# Side-chain replacements in a minibinder for UPF0102 protein IAD51_02480

Target, UPF0102 protein IAD51_02480: MNRRAAGYIAEELAARRLEKDGYRILARNEKCAGVEVDIIAAEGGDLVFAEVKASSSEFASPAEHITREQRRRYVRAAKAYVQAHSLFGVNVRFDAVEVRDGAVTVIRGAFDAEG

Starting minibinder: MSKKDKKKLRRLIMILNYLVKNFIALMKKFKGKKVSEYSEADKGQLGDLLDDIPSISGDIIRTL

Predicted structure:
């Protein structure tokens, strides 16, 4: 299984899990201000930017803390998306979804915009 | 079948293969064990696999 296939599998399973959990998928692999966002969704009145992380039992590295740089990139993307779609005043949330050996874990609010 | 549908079908089968491989591995891990010996992580993994396998299978059927 090649890397492109593995990435596609993880993103597809993440998207399906988010829909099952009541998210409405708005976009996938969207470039906003030069930043590629895996999944953009609506959930509970929030605009959600979700990153998909793939791992396996062979490499059991835990999810790392989001760096200040990664946070800034996601915040920049969120601002661009909000502007482009006239979503002023909407609450923005950043989630992470880990896909590991067919198990899917959703981490709501993985980091704050102010962080 | 269109070229787009053929590509979609190949991708769905690839996902199903991934799910089935992990399901078989999990069943081997459970072999000879009582349900009381399953970890919460293993139960969660089983639940996710049992949700996704039928869902992907249905999408394959609809694409044929």
């Amino acid at each position: 299984m090649n890397r492109r296939a593995a990435g596609y599998i993880a993103e597809e399973l993440a998207a399906r899990r988010l829909e099952k959990d009541g998210y409405r998928i708005l976009a996938r692999n969207e470039k906003c201000a030069g930043v590629e966002v895996d999944i953009i969704a609506a959930e509970g009145g929030d605009l959600v930017f979700a990153e998909v992380k793939a791992s396996s039992s062979e490499f059991a590295s835990p999810a790392e803390h989001i760096t200040r740089e990664q946070r800034r990139r996601y915040v920049r993307a969120a601002k661009a998306y909000v502007q482009a779609h006239s979503l002023f005043g909407v609450n923005v949330r950043f989630d992470a979804v880990e896909v590991r050996d067919g198990a899917v874990t959703v981490i709501r609010g993985a980091f704050d915009a102010e962080g | 079948m269109s070229k787009k549908d053929k590509k979609k079908l190949r991708r769905l089968i690839m996902i199903l293969n991934y799910l089935v491989k992990n399901f078989i591995a999990l069943m081997k891990k459970f072999k000879g064990k009582k349900v009381s010996e399953y970890s919460e992580a293993d139960k969660g993994q089983l639940g996710d696999l049992l949700d996704d396998i039928p869902s992907i299978s249905g999408d394959i059927i609809r694409t044929l």

The structures and outcomes described here are a model's predictions and have not been checked by experiment.

## Leu19 to Lys

Replacing Leu19 with Lys in the binder's first helix is predicted to be very harmful. The leucine rests against the target's Leu13, and with lysine the model cannot place the binder reliably. A charge is probably ill suited to this greasy patch. The starting sequence remains the working design.

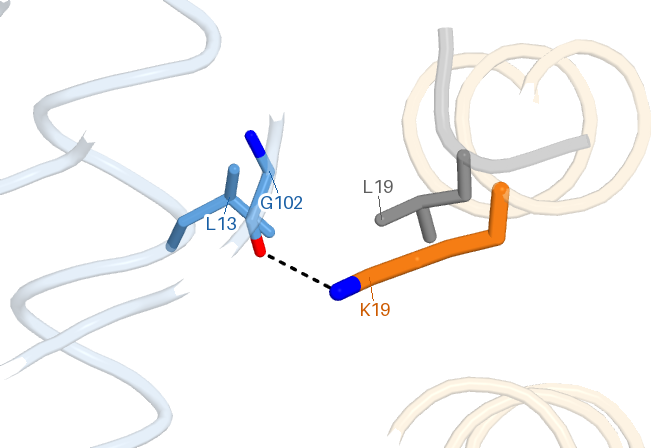
Leu19 to Lys near the target's Leu13 and Gly102, with the old side chain gray, the new one orange and target residues blue. The close-ups each come from a single predicted structure, whose polar contacts are dashed; the discussion ignores those that don't recur across predictions.

## Asp48 to Tyr

In the binder's second helix, Asp48 to Tyr leaves predicted binding about the same. Both residues touch the target's Ala103 and hydrogen bond to its Val104 backbone. Tyrosine trades a salt bridge with the target's Arg17 for packing against Arg17 and Val104. Meanwhile the binder's Asp51 and Asp52 pair with Arg17, and Asp52 also with the target's Lys20, which may compensate. Asp48 stays.

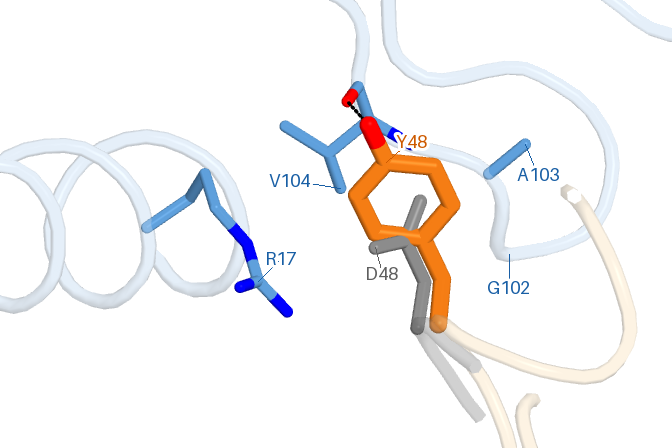
Asp48 to Tyr beside the target's Arg17, Gly102, Ala103 and Val104.

## Leu49 to Asn

The modelled interface deteriorates sharply when the binder's Leu49 becomes Asn. Leucine lies against Gly102 in a target loop, whereas the asparagine design has no dependable bound position. Glycine lacks a side chain, and a nonpolar group may cover it better than an amide that needs hydrogen-bond partners. Leu49 is retained.

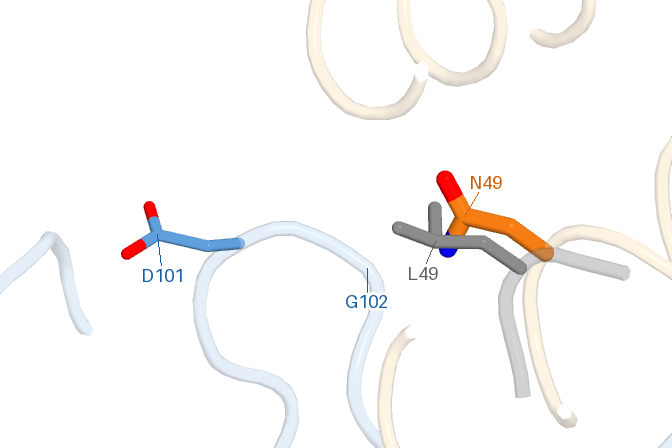
Leu49 to Asn by the target's Asp101 and Gly102.

## Arg11 to Met

Arg11 to Met, in the binder's first helix, is predicted to be harmless but brings no gain. Either side chain leans on the target's Tyr8, suggesting that a long carbon chain is enough, charged or not. A salt bridge also appears between the binder's Lys21 and the target's Glu58. The working design keeps Arg11.

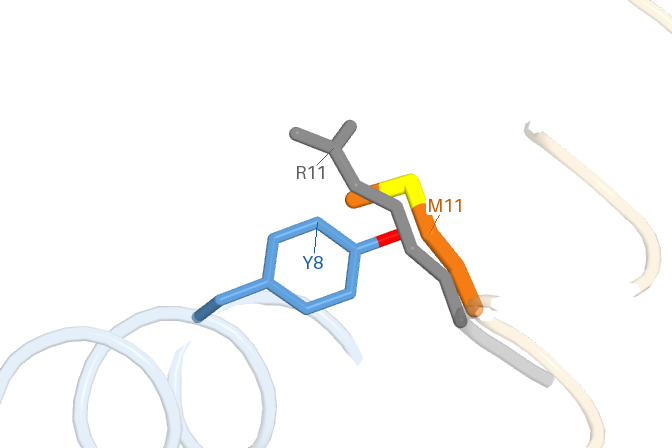
Arg11 to Met next to the target's Tyr8.

## Ser55 to Glu

With Ser55 to Glu in its second helix, the binder is predicted to bind better. Serine hydrogen bonds to the target's Arg16, while the longer, negative glutamate forms salt bridges with both Arg16 and Lys20. The binder's Asp52 also pairs with Lys20. Matching the positive charge on this target helix is the likely benefit, and Glu55 enters the working design.

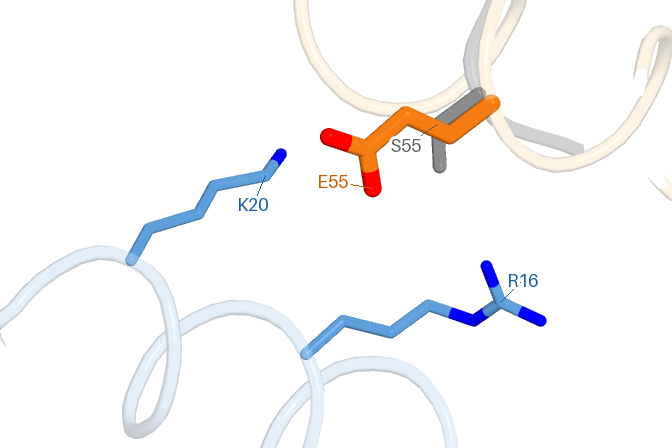
Ser55 to Glu with the target's Arg16 and Lys20.

## Lys21 to Arg

Changing the binder's Lys21 to Arg makes no real difference to the prediction. This first-helix lysine has no lasting contact with the target, and arginine only grazes the target's Met1. Exchanging positive side chains at the rim seems to matter little, and Lys21 stays.

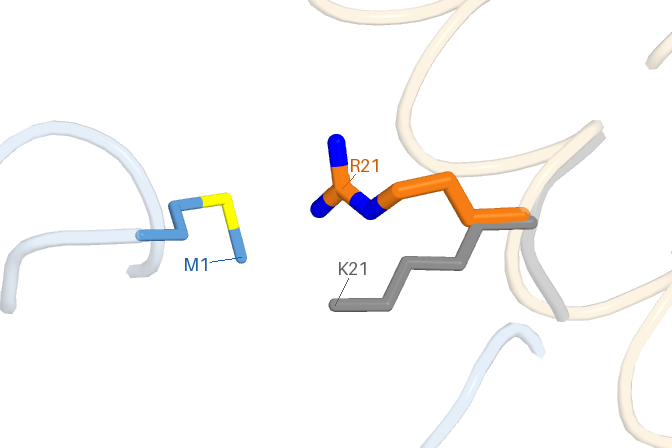
Lys21 to Arg near the target's Met1.

## Leu49 to Tyr

A design with Leu49 to Tyr is predicted to bind much worse. Tyrosine gives up leucine's contact with the target's Gly102 and hydrogen bonds to the backbone of Asp101 beside it. The binder's Tyr18 and Gln45 both lose their own bonds to that backbone, and Tyr18 leaves the target's Leu13. The large polar ring seems to unsettle its neighbors, so leucine remains.

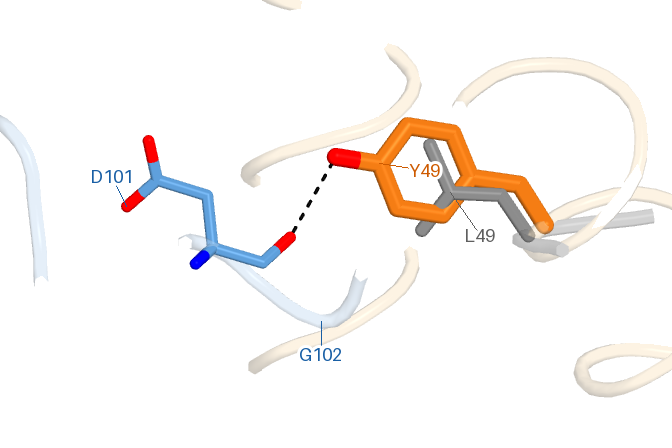
Leu49 to Tyr at the target's Asp101 and Gly102.

## Ile15 to Met

Ile15 to Met, in the binder's first helix, is predicted to be harmful. Isoleucine nestles among the target's Tyr8, Ile9 and Glu12. Methionine keeps Tyr8 and Glu12 but touches Leu13 instead of Ile9. The contacts alone do not explain the loss, though a compact, branched side chain may fit more snugly than a flexible one. Ile15 is kept.

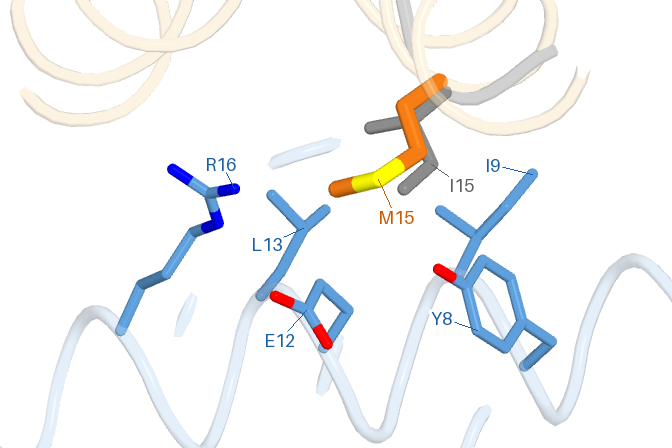
Ile15 to Met among the target's Tyr8, Ile9, Glu12, Leu13 and Arg16.

## Asp59 to Trp

When the binder's Asp59 becomes Trp, the modelled interface deteriorates badly. From late in the second helix, aspartate makes a salt bridge with the target's Arg16. Tryptophan can stack against arginine in other settings, but here it only brushes it, apparently offering little in return for the lost charge pair. Asp59 stays.

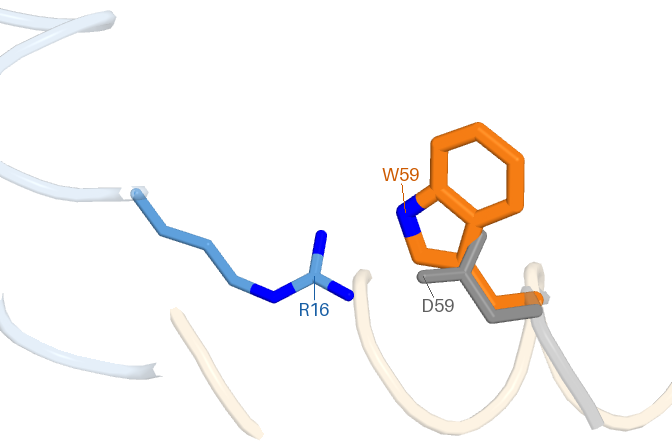
Asp59 to Trp opposite the target's Arg16.

## Leu49 to Ala

Shrinking the binder's Leu49 to Ala is predicted to be very harmful. Alanine makes no sustained contact with the target's Gly102 or any other target residue. The binder's Tyr18 also loses its packing and hydrogen bond with the target's Asp101, and the binder's Asp52 parts from the target's Leu13.

Together with asparagine and tyrosine, this suggests that the position needs both leucine's size and its nonpolar character, partly to support nearby contacts. The working design keeps Leu49.

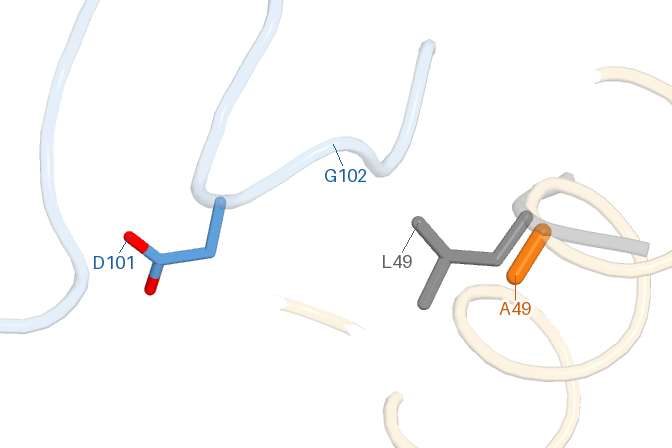
Leu49 to Ala facing the target's Asp101 and Gly102.

## Asp52 to Phe

The modelled interface improves with Asp52 to Phe in the binder's second helix. Aspartate forms a salt bridge with the target's Lys20 but also lies against its hydrophobic Leu13. Phenylalanine gives up the salt bridge, keeps Leu13 and reaches Val104 on a target strand. An uncharged residue may be more comfortable beside these nonpolar side chains. Phe52 joins Glu55 in the working design.

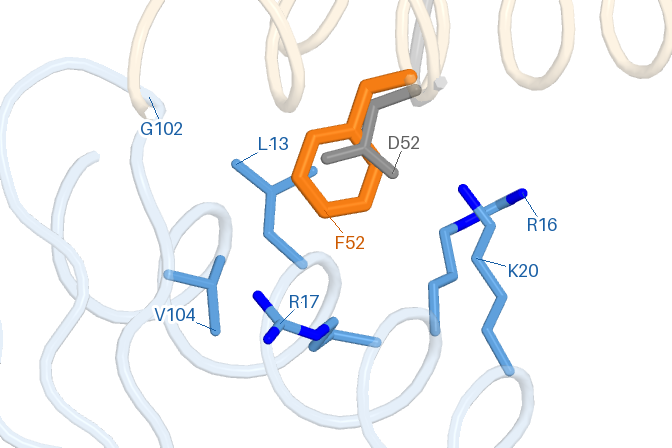
Asp52 to Phe amid the target's Leu13, Arg16, Arg17, Lys20, Gly102 and Val104.

## Gln45 to Ser

With Gln45 replaced by Ser, the binder is predicted to bind worse. This second-helix glutamine hydrogen bonds to the target's Asp101 backbone and rests on its Ala103. Serine, probably too short, loses the bond and scarcely reaches Ala103. The binder's Tyr18 also loses its hold on Asp101, hinting that these contacts support each other. Gln45 remains.

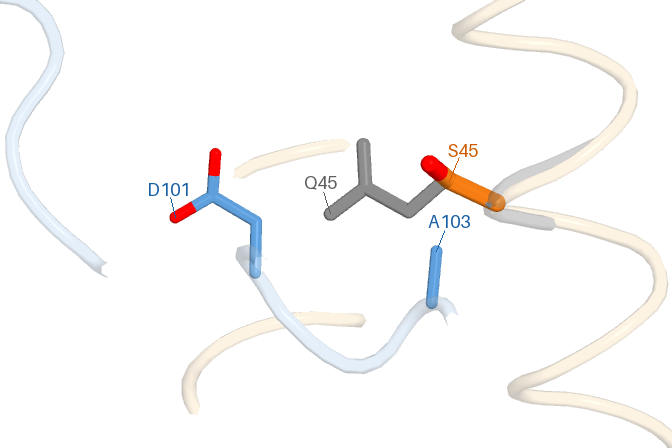
Gln45 to Ser near the target's Asp101 and Ala103.

## Asn22 to Glu

Asn22 to Glu, in the binder's first helix, makes the modelled interface deteriorate. Both side chains touch the target's Asp101, but glutamate brings a negative charge close to another negative charge. The binder's Tyr18 also stops packing against Asp101. Repulsion is the likely cause, and the neutral Asn22 is retained.

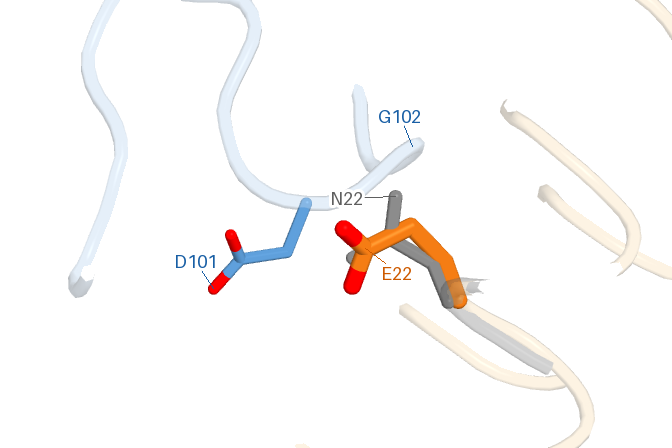
Asn22 to Glu beside the target's Asp101 and Gly102.

## Tyr18 to Leu

Predicted binding is far worse after Tyr18 to Leu in the binder's first helix. Tyrosine spans the target's Met1, Ile9, Leu13, Asp101 and Gly102, hydrogen bonding to the backbone of Asp101 and Gly102. Leucine retains only Met1 and Ile9, although the binder's Ile15 picks up contact with Ile9. Without the ring and hydroxyl, it seems unable to link the target's helix and loop. Tyr18 stays.

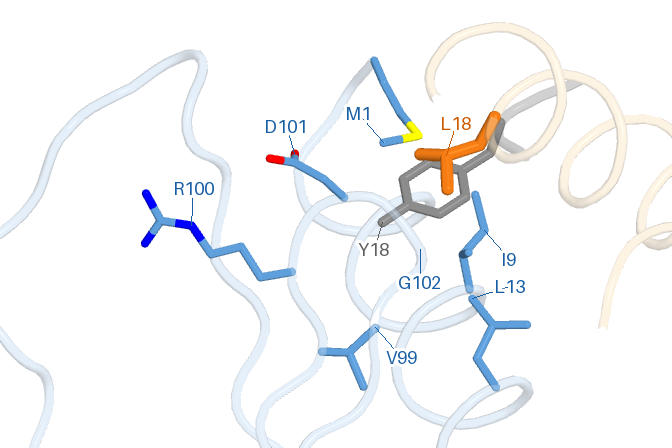
Tyr18 to Leu with the target's Met1, Ile9, Leu13, Val99, Arg100, Asp101 and Gly102.

## Gln45 to Tyr

Replacing the binder's Gln45 with Tyr is predicted to do considerable harm. Tyrosine still contacts the target's Ala103 but, like serine, misses the hydrogen bond to the Asp101 backbone. Glutamine's reach and flexible amide appear well matched to that bond, though the contacts do not show why tyrosine's penalty is so large. Gln45 is kept.

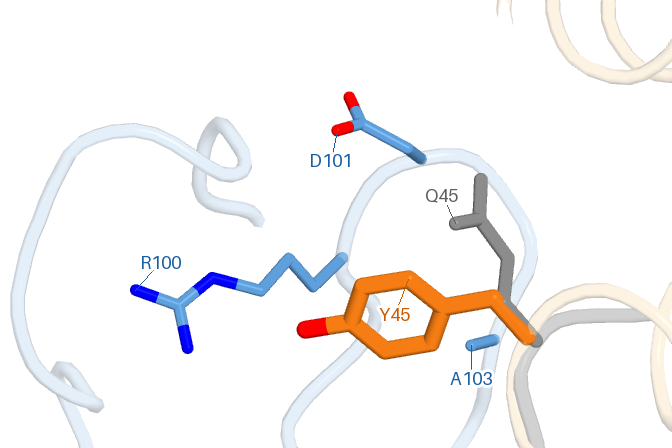
Gln45 to Tyr by the target's Arg100, Asp101 and Ala103.

## Phe52 to Asn

Phe52 to Asn in the binder is predicted to be harmless, with no clear advantage. Asparagine keeps contact with the target's Leu13, loses its Val104 and hydrogen bonds to its Lys20. The ring therefore looks dispensable. The earlier gain may have come from removing aspartate's charge, or the new bond may offset the lost packing. Phe52 stays.

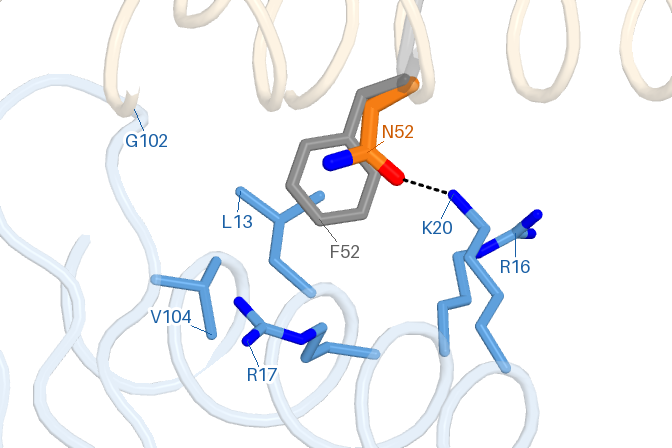
Phe52 to Asn surrounded by the target's Leu13, Arg16, Arg17, Lys20, Gly102 and Val104.

## The resulting design

The best design carries Ser55 to Glu and Asp52 to Phe. It is predicted to bind much better than the starting minibinder, and its interface is modelled with confidence.

Final sequence: MSKKDKKKLRRLIMILNYLVKNFIALMKKFKGKKVSEYSEADKGQLGDLLDFIPEISGDIIRTL

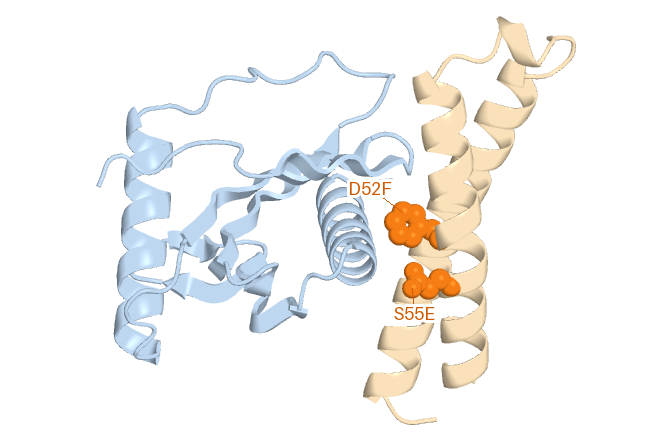
The final complex, with the target pale blue, the binder pale orange and the replaced side chains, Phe52 and Glu55, as orange spheres.

## What this target wants from a binder

The predictions favor a close fit around the target's Asp101–Gly102 loop. The binder's Tyr18 and Gln45 supply hydrogen bonds to its backbone, Leu49 provides a medium-sized nonpolar cover, and Asn22 offers a neutral neighbor. Along the target's helix, they favor a branched hydrophobic residue at binder position 15 and leucine at 19, against Leu13.

Toward the target's Arg16 and Lys20, the model prefers acidic side chains, Glu55 and Asp59. Binder position 52, which also touches Leu13, fares best uncharged, as either Phe or Asn. Positions 11, 21 and 48 tolerate the replacements tried.

The predictions argue against lysine at binder position 19, a negative charge beside the target's Asp101, and trading the Asp59 salt bridge for bulk. They also discourage reshaping Tyr18, Gln45 or Leu49, whose contacts with the target's loop appear to depend on one another.